The starting design is a 75-residue minibinder modelled with its first and third helices against a tetratricopeptide repeat protein from Amnibacterium. All structures and outcomes here are model predictions, untested by experiment.

Target: MSIEPALLDALEACHADREQGRSPAEAGFDALLERWPGHPGALEAVAEAYDEAGDLDRAIDGYRAALAGLDGTALRRCFLKLGDALRRAGRFQEAVEALETGLDEFPGSRSLRTFLALALHEQGRSDAALGLVLEVLVDPMPSPDLELFRAAVRHRAQGLFTRDRAA

Starting design: MRRRRLSPRTRRRINRALWAALDLIDDPDATPEDKAAFVERNRDALEYLLNADRYVPRGRDEIVALKIVLRELLR

Structure prediction before any mutation:
Amino acid sequence: MSIEPALLDALEACHADREQGRSPAEAGFDALLERWPGHPGALEAVAEAYDEAGDLDRAIDGYRAALAGLDGTALRRCFLKLGDALRRAGRFQEAVEALETGLDEFPGSRSLRTFLALALHEQGRSDAALGLVLEVLVDPMPSPDLELFRAAVRHRAQGLFTRDRAA
Amino acid sequence: MRRRRLSPRTRRRINRALWAALDLIDDPDATPEDKAAFVERNRDALEYLLNADRYVPRGRDEIVALKIVLRELLR
């Protein structure tokens, strides 16, 4: 999704005020949403401003609201930001659910797998986390030697996921 | 040596570099040349991200995840 020039200009003005030490509300991020109500790019950008300011609950609400209107790379990035914010807020089960939903949409994403592994680790699900890290390390497999190991590593990772689900 | 806190402008630039790096990692069309060019353009931001635990020891698991992702960029 392309951001309109007017919205981009408004965001830069809000960021300039943030650089003066103002909170996101004082910098005009909430007023920006009144001008572009429901715009997914605006929702995500405002959520990111609150995230950077440490207001994780407000950021999470904004990221969730943005998901419905995003597609492509922007959607994948929003799942990453949402999952990361949830994990940092200590909302680990919600982080796992958001990142798993992101992986349903983007099955090949190494970034989503990496962040899911972090969330699973925080929940104490270390076998599943290790499995995801192993998948990230072997995919893609450009060398013949790595291809010989790729099936074995994938089989190991699948076994770890099976053990985790049975727990 | 005590590290100075980053300005909001510099912090935002570093965050933009992080999200761009993650997009590049997930891009099936990215060539090794694209990755090398990205690393050269963003070297200071990527070095900060790789060494964040030395300067701002928060979210150690974030730092590990970032190192895995950034190491992938350098393959």
């Amino acid at each position: 999704m392309s951001i309109e020039p007017a919205l981009l200009d408004a965001l830069e003005a809000c960021h300039a005020d943030r650089e003066q030490g103002r909170s996101p509300a004082e910098a005009g991020f909430d007023a920006l949403l009144e001008r572009w109500p429901g715009h997914p790019g605006a929702l995500e950008a405002v959520a990111e401003a609150y995230d950077e300011a440490g207001d994780l609950d407000r950021a999470i609400d904004g990221y969730r609201a943005a998901l419905a209107g995003l597609d492509g790379t922007a959607l994948r990035r929003c799942f990453l930001k949402l999952g990361d914010a949830l994990r940092r807020a200590g909302r680990f089960q919600e982080a796992v659910e958001a990142l798993e939903t992101g992986l349903d949409e983007f099955p090949g994403s190494r970034s989503l797998r990496t962040f899911l592994a972090l969330a699973l680790h925080e929940q104490g699900r270390s076998d599943a986390a290790l499995g995801l890290v192993l998948e990230v390390l072997v995919d893609p497999m450009p060398s013949p030697d790595l291809e010989l190991f790729r099936a074995a590593v994938r089989h190991r990772a699948q076994g770890l996921f099976t053990r985790d689900r049975a727990a | 040596m005590r590290r100075r806190r980053l300005s909001p402008r510099t912090r935002r630039r570093i965050n933009r570099a992080l999200w761009a790096a993650l997009d590049l990692i997930d891009d099936p069309d990215a060539t090794p040349e694209d990755k090398a060019a990205f690393v050269e353009r963003n070297r200071d931001a990527l070095e900060y991200l790789l060494n964040a635990d030395r300067y701002v020891p928060r979210g150690r698991d974030e730092i590990v995840a970032l190192k895995i992702v950034l190491r992938e960029l350098l393959r």

On binder helix 1, P8, R9, R12 and R16 lie near the target's E12, H15 and E19. Further along, W19 and L22 cover a patch around target L80, while D23 and D26 pair with target R76. Helix 3 rests on target R110, T114 and L118. Below, residues belong to the binder unless assigned to the target, and the parent sequence is the best design so far.

Problem: What does V69L/E72L, in helix 3, do to the starting design?

Solution: Predicted binding is improved, and this mutant becomes the parent sequence. V69 touched only T114 on the target, whereas leucine also reaches R110, S111 and F115. L72 gives up a salt bridge to target R110 but packs against it. Broader nonpolar contact plausibly outweighs the lost charge pair.

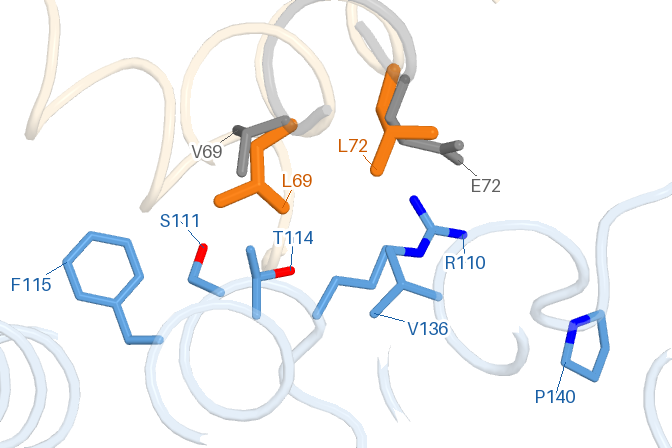
V69L/E72L near target R110, T114 and F115, with old side chains gray, new ones orange and target residues blue. Dashes in these pictures mark polar contacts in a single prediction; only those that persist from model to model count as bonds in the text.

Problem: How does R16E/D26L, in helix 1, compare with the parent sequence?

Solution: It scores far below, with no reliable pose. R16 had no stable contact in the parent sequence, but D26 formed a salt bridge to target R76 and hydrogen bonds to the target's S109–S111 stretch, backbone included. Leucine's side chain can do neither, making it the likelier cause.

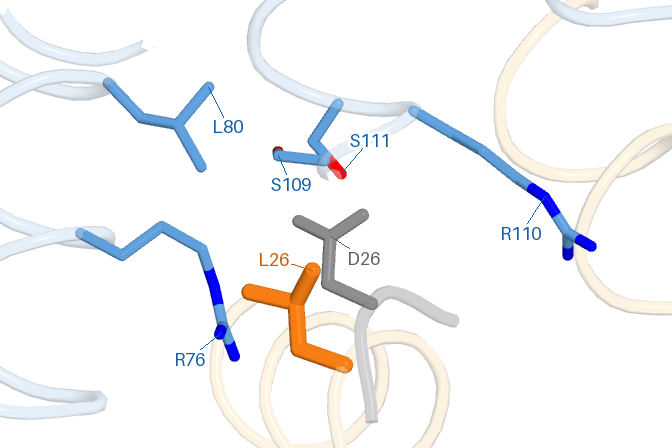
D26L, overlaid on the parent's pose, near target R76 and S109–S111.

Problem: What follows from W19E/D26E, also in helix 1?

Solution: The predicted loss is large, and the binder cannot be placed confidently. Glutamate lacks the broad ring that W19 laid across target R77, L80, K81 and F115. E26 keeps its charge, but may be too long for aspartate's hydrogen bonds. Either could be responsible.

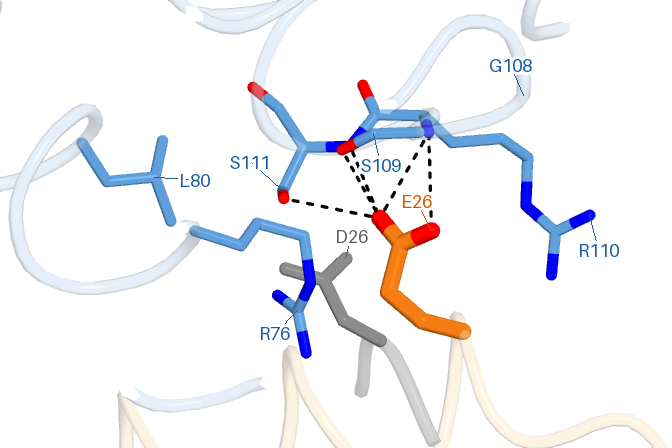
D26E beside target R76 and S109–S111.

Problem: R9K/R75Q alters helix 1 and the C-terminus. What is the effect?

Solution: The predicted effect is positive, and both mutations are kept. K9 still touches target E19 but loses arginine's salt bridge. R75 only grazed target L137 and M141, and Q75 has no stable partner. L72 gains contact with target P140, but these changes do not clearly explain the gain.

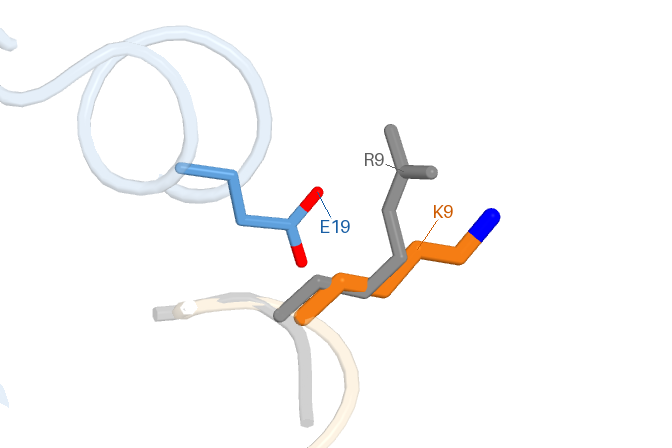
R9K beside target E19.

Problem: How does L22K/A65E, in helices 1 and 3, fare?

Solution: It is predicted to impair binding severely, and no dependable pose emerges. L22 sat against target L80 and F115, and A65 against target L118. Both mutations put charges on nonpolar surface, where shedding their water is probably costly.

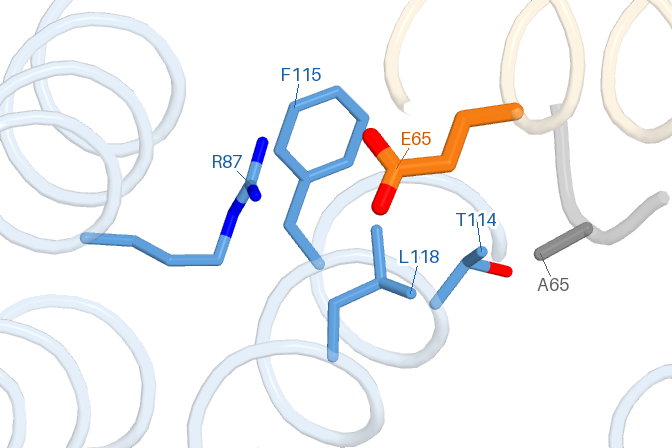
A65E, overlaid on the parent's pose, near target F115 and L118.

Problem: What does P8N/R12Y do at the start of helix 1?

Solution: Predicted binding is greatly reduced. N8 stays against target E19 and adds a hydrogen bond to the backbone of target R18. Y12 still touches target H15, but cannot replace arginine's salt bridge to target E19. That loss may matter, as may removing proline's rigidity.

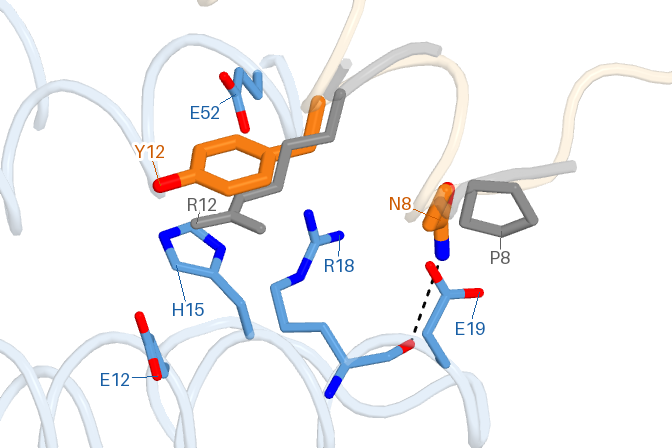
P8N/R12Y near target H15, R18 and E19.

Problem: What happens with I25K/L72W, in helices 1 and 3?

Solution: This mutant scores far below the parent sequence and has no trustworthy pose. I25 brushed target R110, and L72 rested on target R110 and P140. Lysine may repel that arginine, while tryptophan may be too bulky for leucine's place.

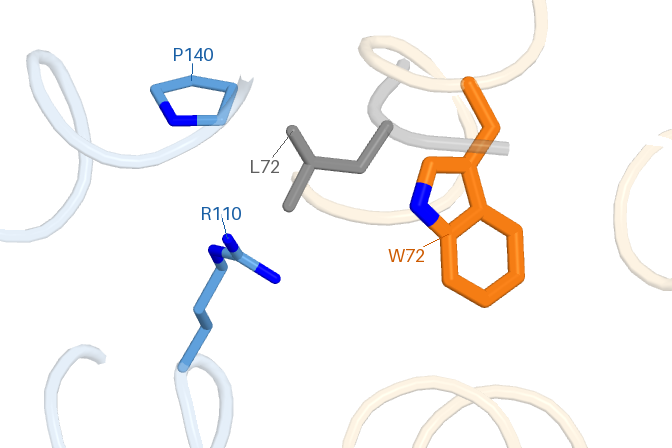
L72W, overlaid on the parent's pose, near target R110 and P140.

Problem: How does R12L/D27E, in helix 1 and the following loop, compare?

Solution: Predicted binding is reduced. L12 touches target E19 but loses the salt bridge and the contact with target H15. Either acid at position 27 only skims target R76. As with tyrosine, the missing positive charge at position 12 is a reasonable suspect.

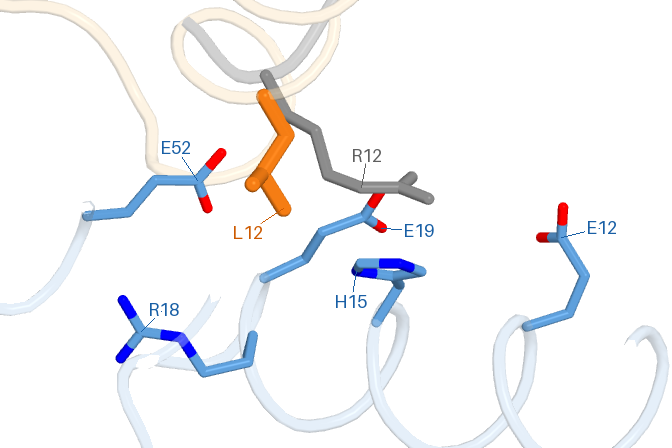
R12L near target H15 and E19.

Problem: L22A/R58Y/L66N changes helix 1, a loop and helix 3. What results?

Solution: There is a predicted gain, and all three mutations are carried forward. A22 retains only light contact with the target, at L80 and S111. Y58 grazes target R88, and position 66 has no stable partner before or after. Elsewhere, P8, R11 and W19 gain contacts with target R18, E52 and D84, respectively. The binder may settle differently, but no single mutation can be credited.

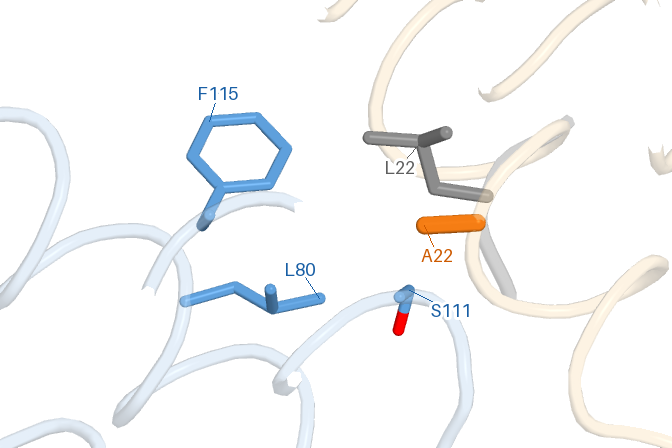
L22A near target L80, S111 and F115.

Problem: What is the effect of Y55I/E62Q/L69Q, in and before helix 3?

Solution: The predicted effect is strongly negative, leaving the pose uncertain. The mutant removes a ring lying on target E52 and R88, neutralizes the partner of target R87, and puts a polar amide where leucine met target T114 and F115. Any of these could contribute.

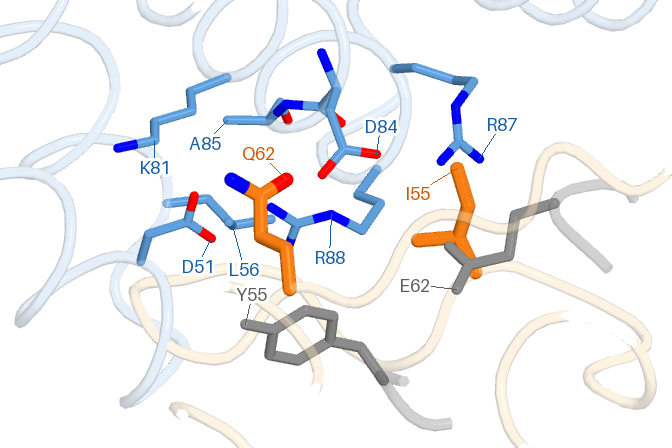
Y55I/E62Q, overlaid on the parent's pose, near target D84, R87 and R88.

Problem: How does R5K/E62D, at two loop positions, fare?

Solution: Predicted binding is essentially unchanged, so the parent sequence stays. Position 5 has no lasting target contact with either side chain. D62, like glutamate, pairs with target R87 while sitting near the like-charged target D84, so the shorter acid seems to do the same job.

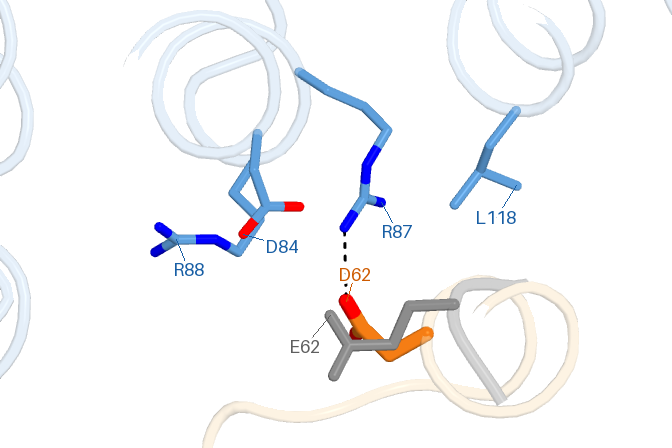
E62D near target D84 and R87.

Problem: What does W19Q/D26T do in helix 1?

Solution: Predicted binding is sharply reduced, with no convincing pose. Glutamine is unlikely to match tryptophan's coverage of target R77, L80, K81, D84 and F115. Threonine can form hydrogen bonds, but lacks aspartate's charge for target R76. Their separate costs are unknown.

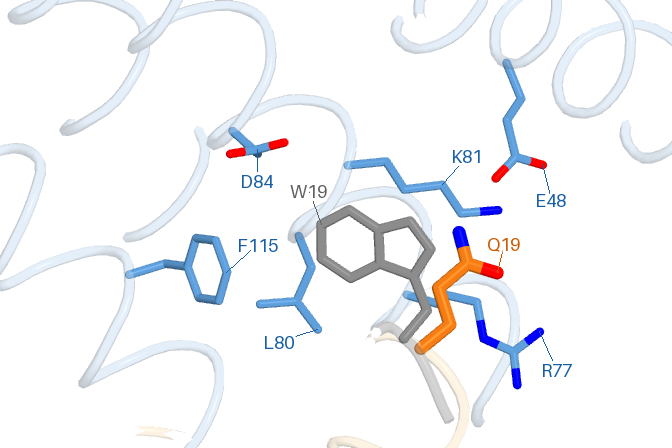
W19Q, overlaid on the parent's pose, near target L80, K81 and F115.

Problem: How does K9N/R12D/E62R, in helix 1 and a loop, compare?

Solution: It scores far below the parent sequence and cannot be positioned reliably. K9 lay against target E19, and R12 against target H15 and E52, so this acidic region loses two positive neighbours and gains a negative one. R62 also replaces the partner of target R87 with a like charge. Repulsion is plausible at both sites.

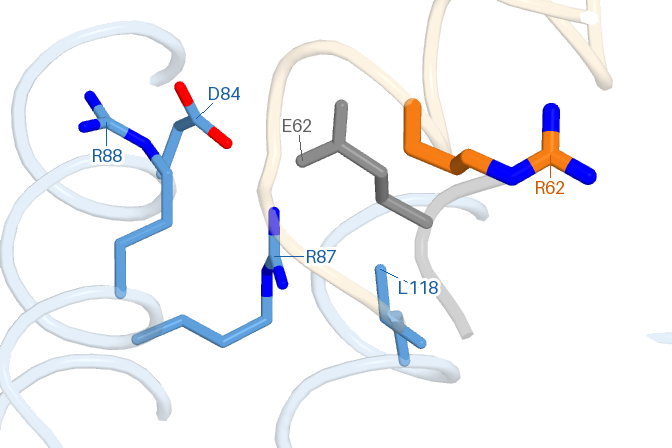
E62R, overlaid on the parent's pose, near target D84, R87 and R88.

Problem: What follows from D26Y/D61E, in helix 1 and a loop?

Solution: A large loss is predicted, again without a dependable pose. D61 hydrogen-bonded to target H121, which a longer acid might disturb. More suspect is tyrosine, a bulky, neutral replacement for the aspartate that linked target R76 and S109–S111.

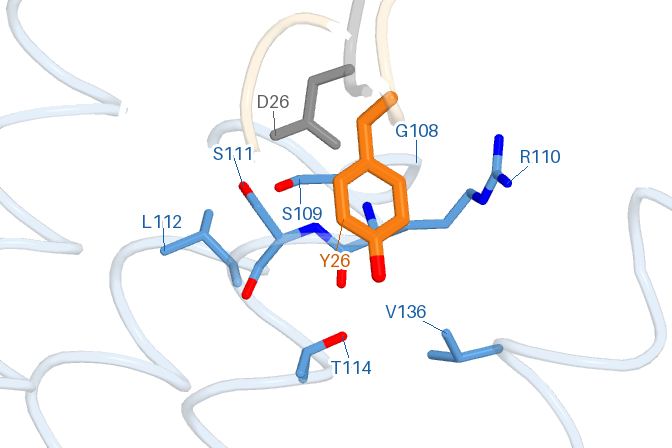
D26Y, overlaid on the parent's pose, near target S109–S111.

Problem: What happens with K9E/Y58I, in helix 1 and a loop?

Solution: The mutant is predicted to impair binding greatly. E9 makes a backbone hydrogen bond to target E19, but brings two negative charges together, a likely penalty. I58 loses tyrosine's light contact with target R88, and R54 loses its salt bridge to target D84.

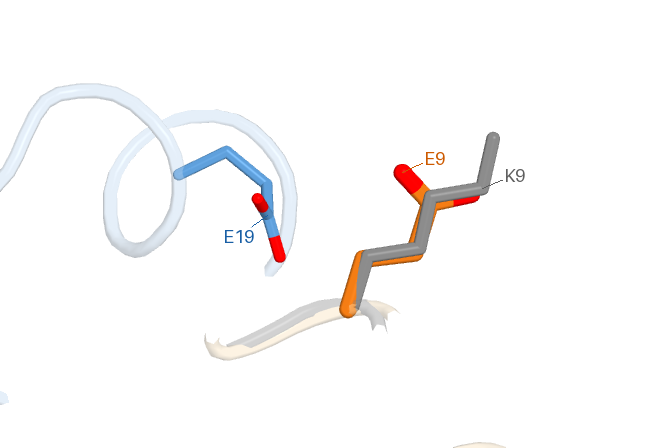
K9E beside target E19.

Problem: How does P8A/Y55D/L69Q, spanning helix 1, a loop and helix 3, fare?

Solution: The predicted effect is strongly negative, and no pose is well supported. P8 packed against target R18, Y55 against target E52 and R88, and L69 against target S111, T114 and F115. Each replacement is smaller or more polar, so lost packing is a plausible explanation.

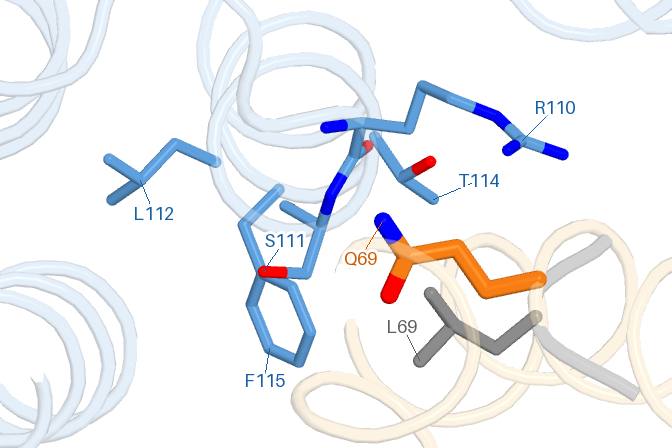
L69Q, overlaid on the parent's pose, near target S111, T114 and F115.

Problem: What does V56E/E62D do in the loop before helix 3?

Solution: Predicted binding is greatly improved, both mutations are kept, and the pose shifts. Position 56 has no stable target contact before or after. Position 62 leaves the target's D84 and R87 for the vicinity of its E122, another like charge. I25 and D26 gain packing on target S111, and the G59 backbone hydrogen-bonds to target R88. Since E62D gave no gain alongside R5K, V56E may drive the shift, though its contacts do not show how.

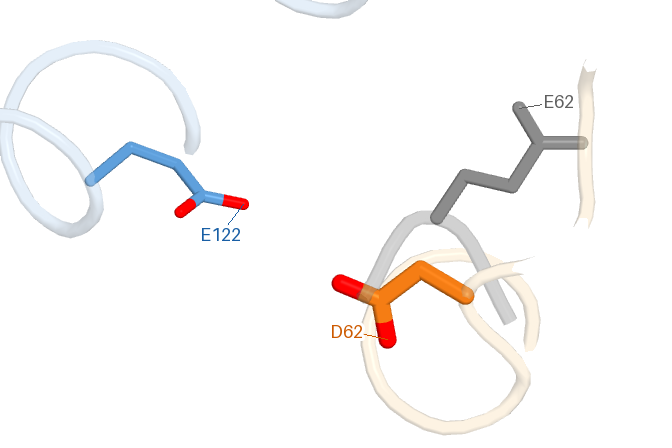
E62D near target E122, with the old binder overlaid on the new pose.

This mutant is the best design overall. It scores far above the start, with a confidently predicted interface, and carries R9K/L22A/V56E/R58Y/E62D/L66N/V69L/E72L/R75Q.

Final design: MRRRRLSPKTRRRINRALWAAADLIDDPDATPEDKAAFVERNRDALEYLLNADRYEPYGRDDIVANKILLRLLLQ

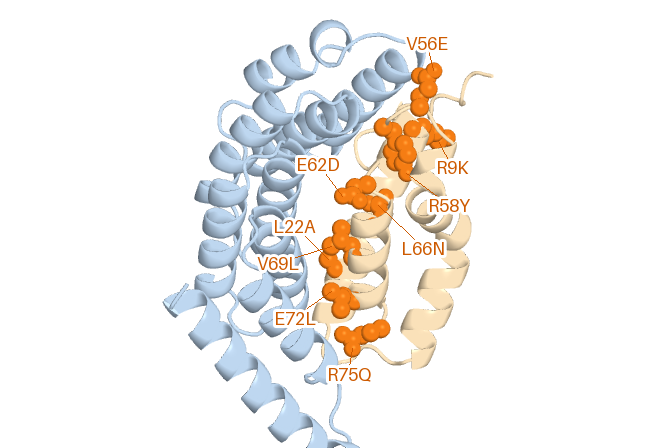
The final complex, with the target pale blue, the binder pale orange and side chains that differ from the start as orange spheres.

The predictions favor a polar anchor flanked by nonpolar packing, although mutations always came in groups, so individual roles are inferred. The anchor is aspartate at position 26, engaging target R76 and S109–S111, supported by D23 pairing with target R76 and R77. Beside it, position 19 suits a broad aromatic ring over target L80, K81 and F115. Helix 3 favors leucines: in the final pose L69 meets target F115 and L118, L72 meets target T114, V133, V136 and L137, and L73 meets target S111 and T114. Near target H15 and E19, the predictions favor arginine at position 12 and lysine at 9. Position 22 tolerates alanine, and position 62 accepts either acid.

They disfavor mutants that replace W19, D26 or Y55, put acids at 9 or 12, or add charge at 22, 25 or 65, as well as those with glutamine at 69 or tryptophan at 72.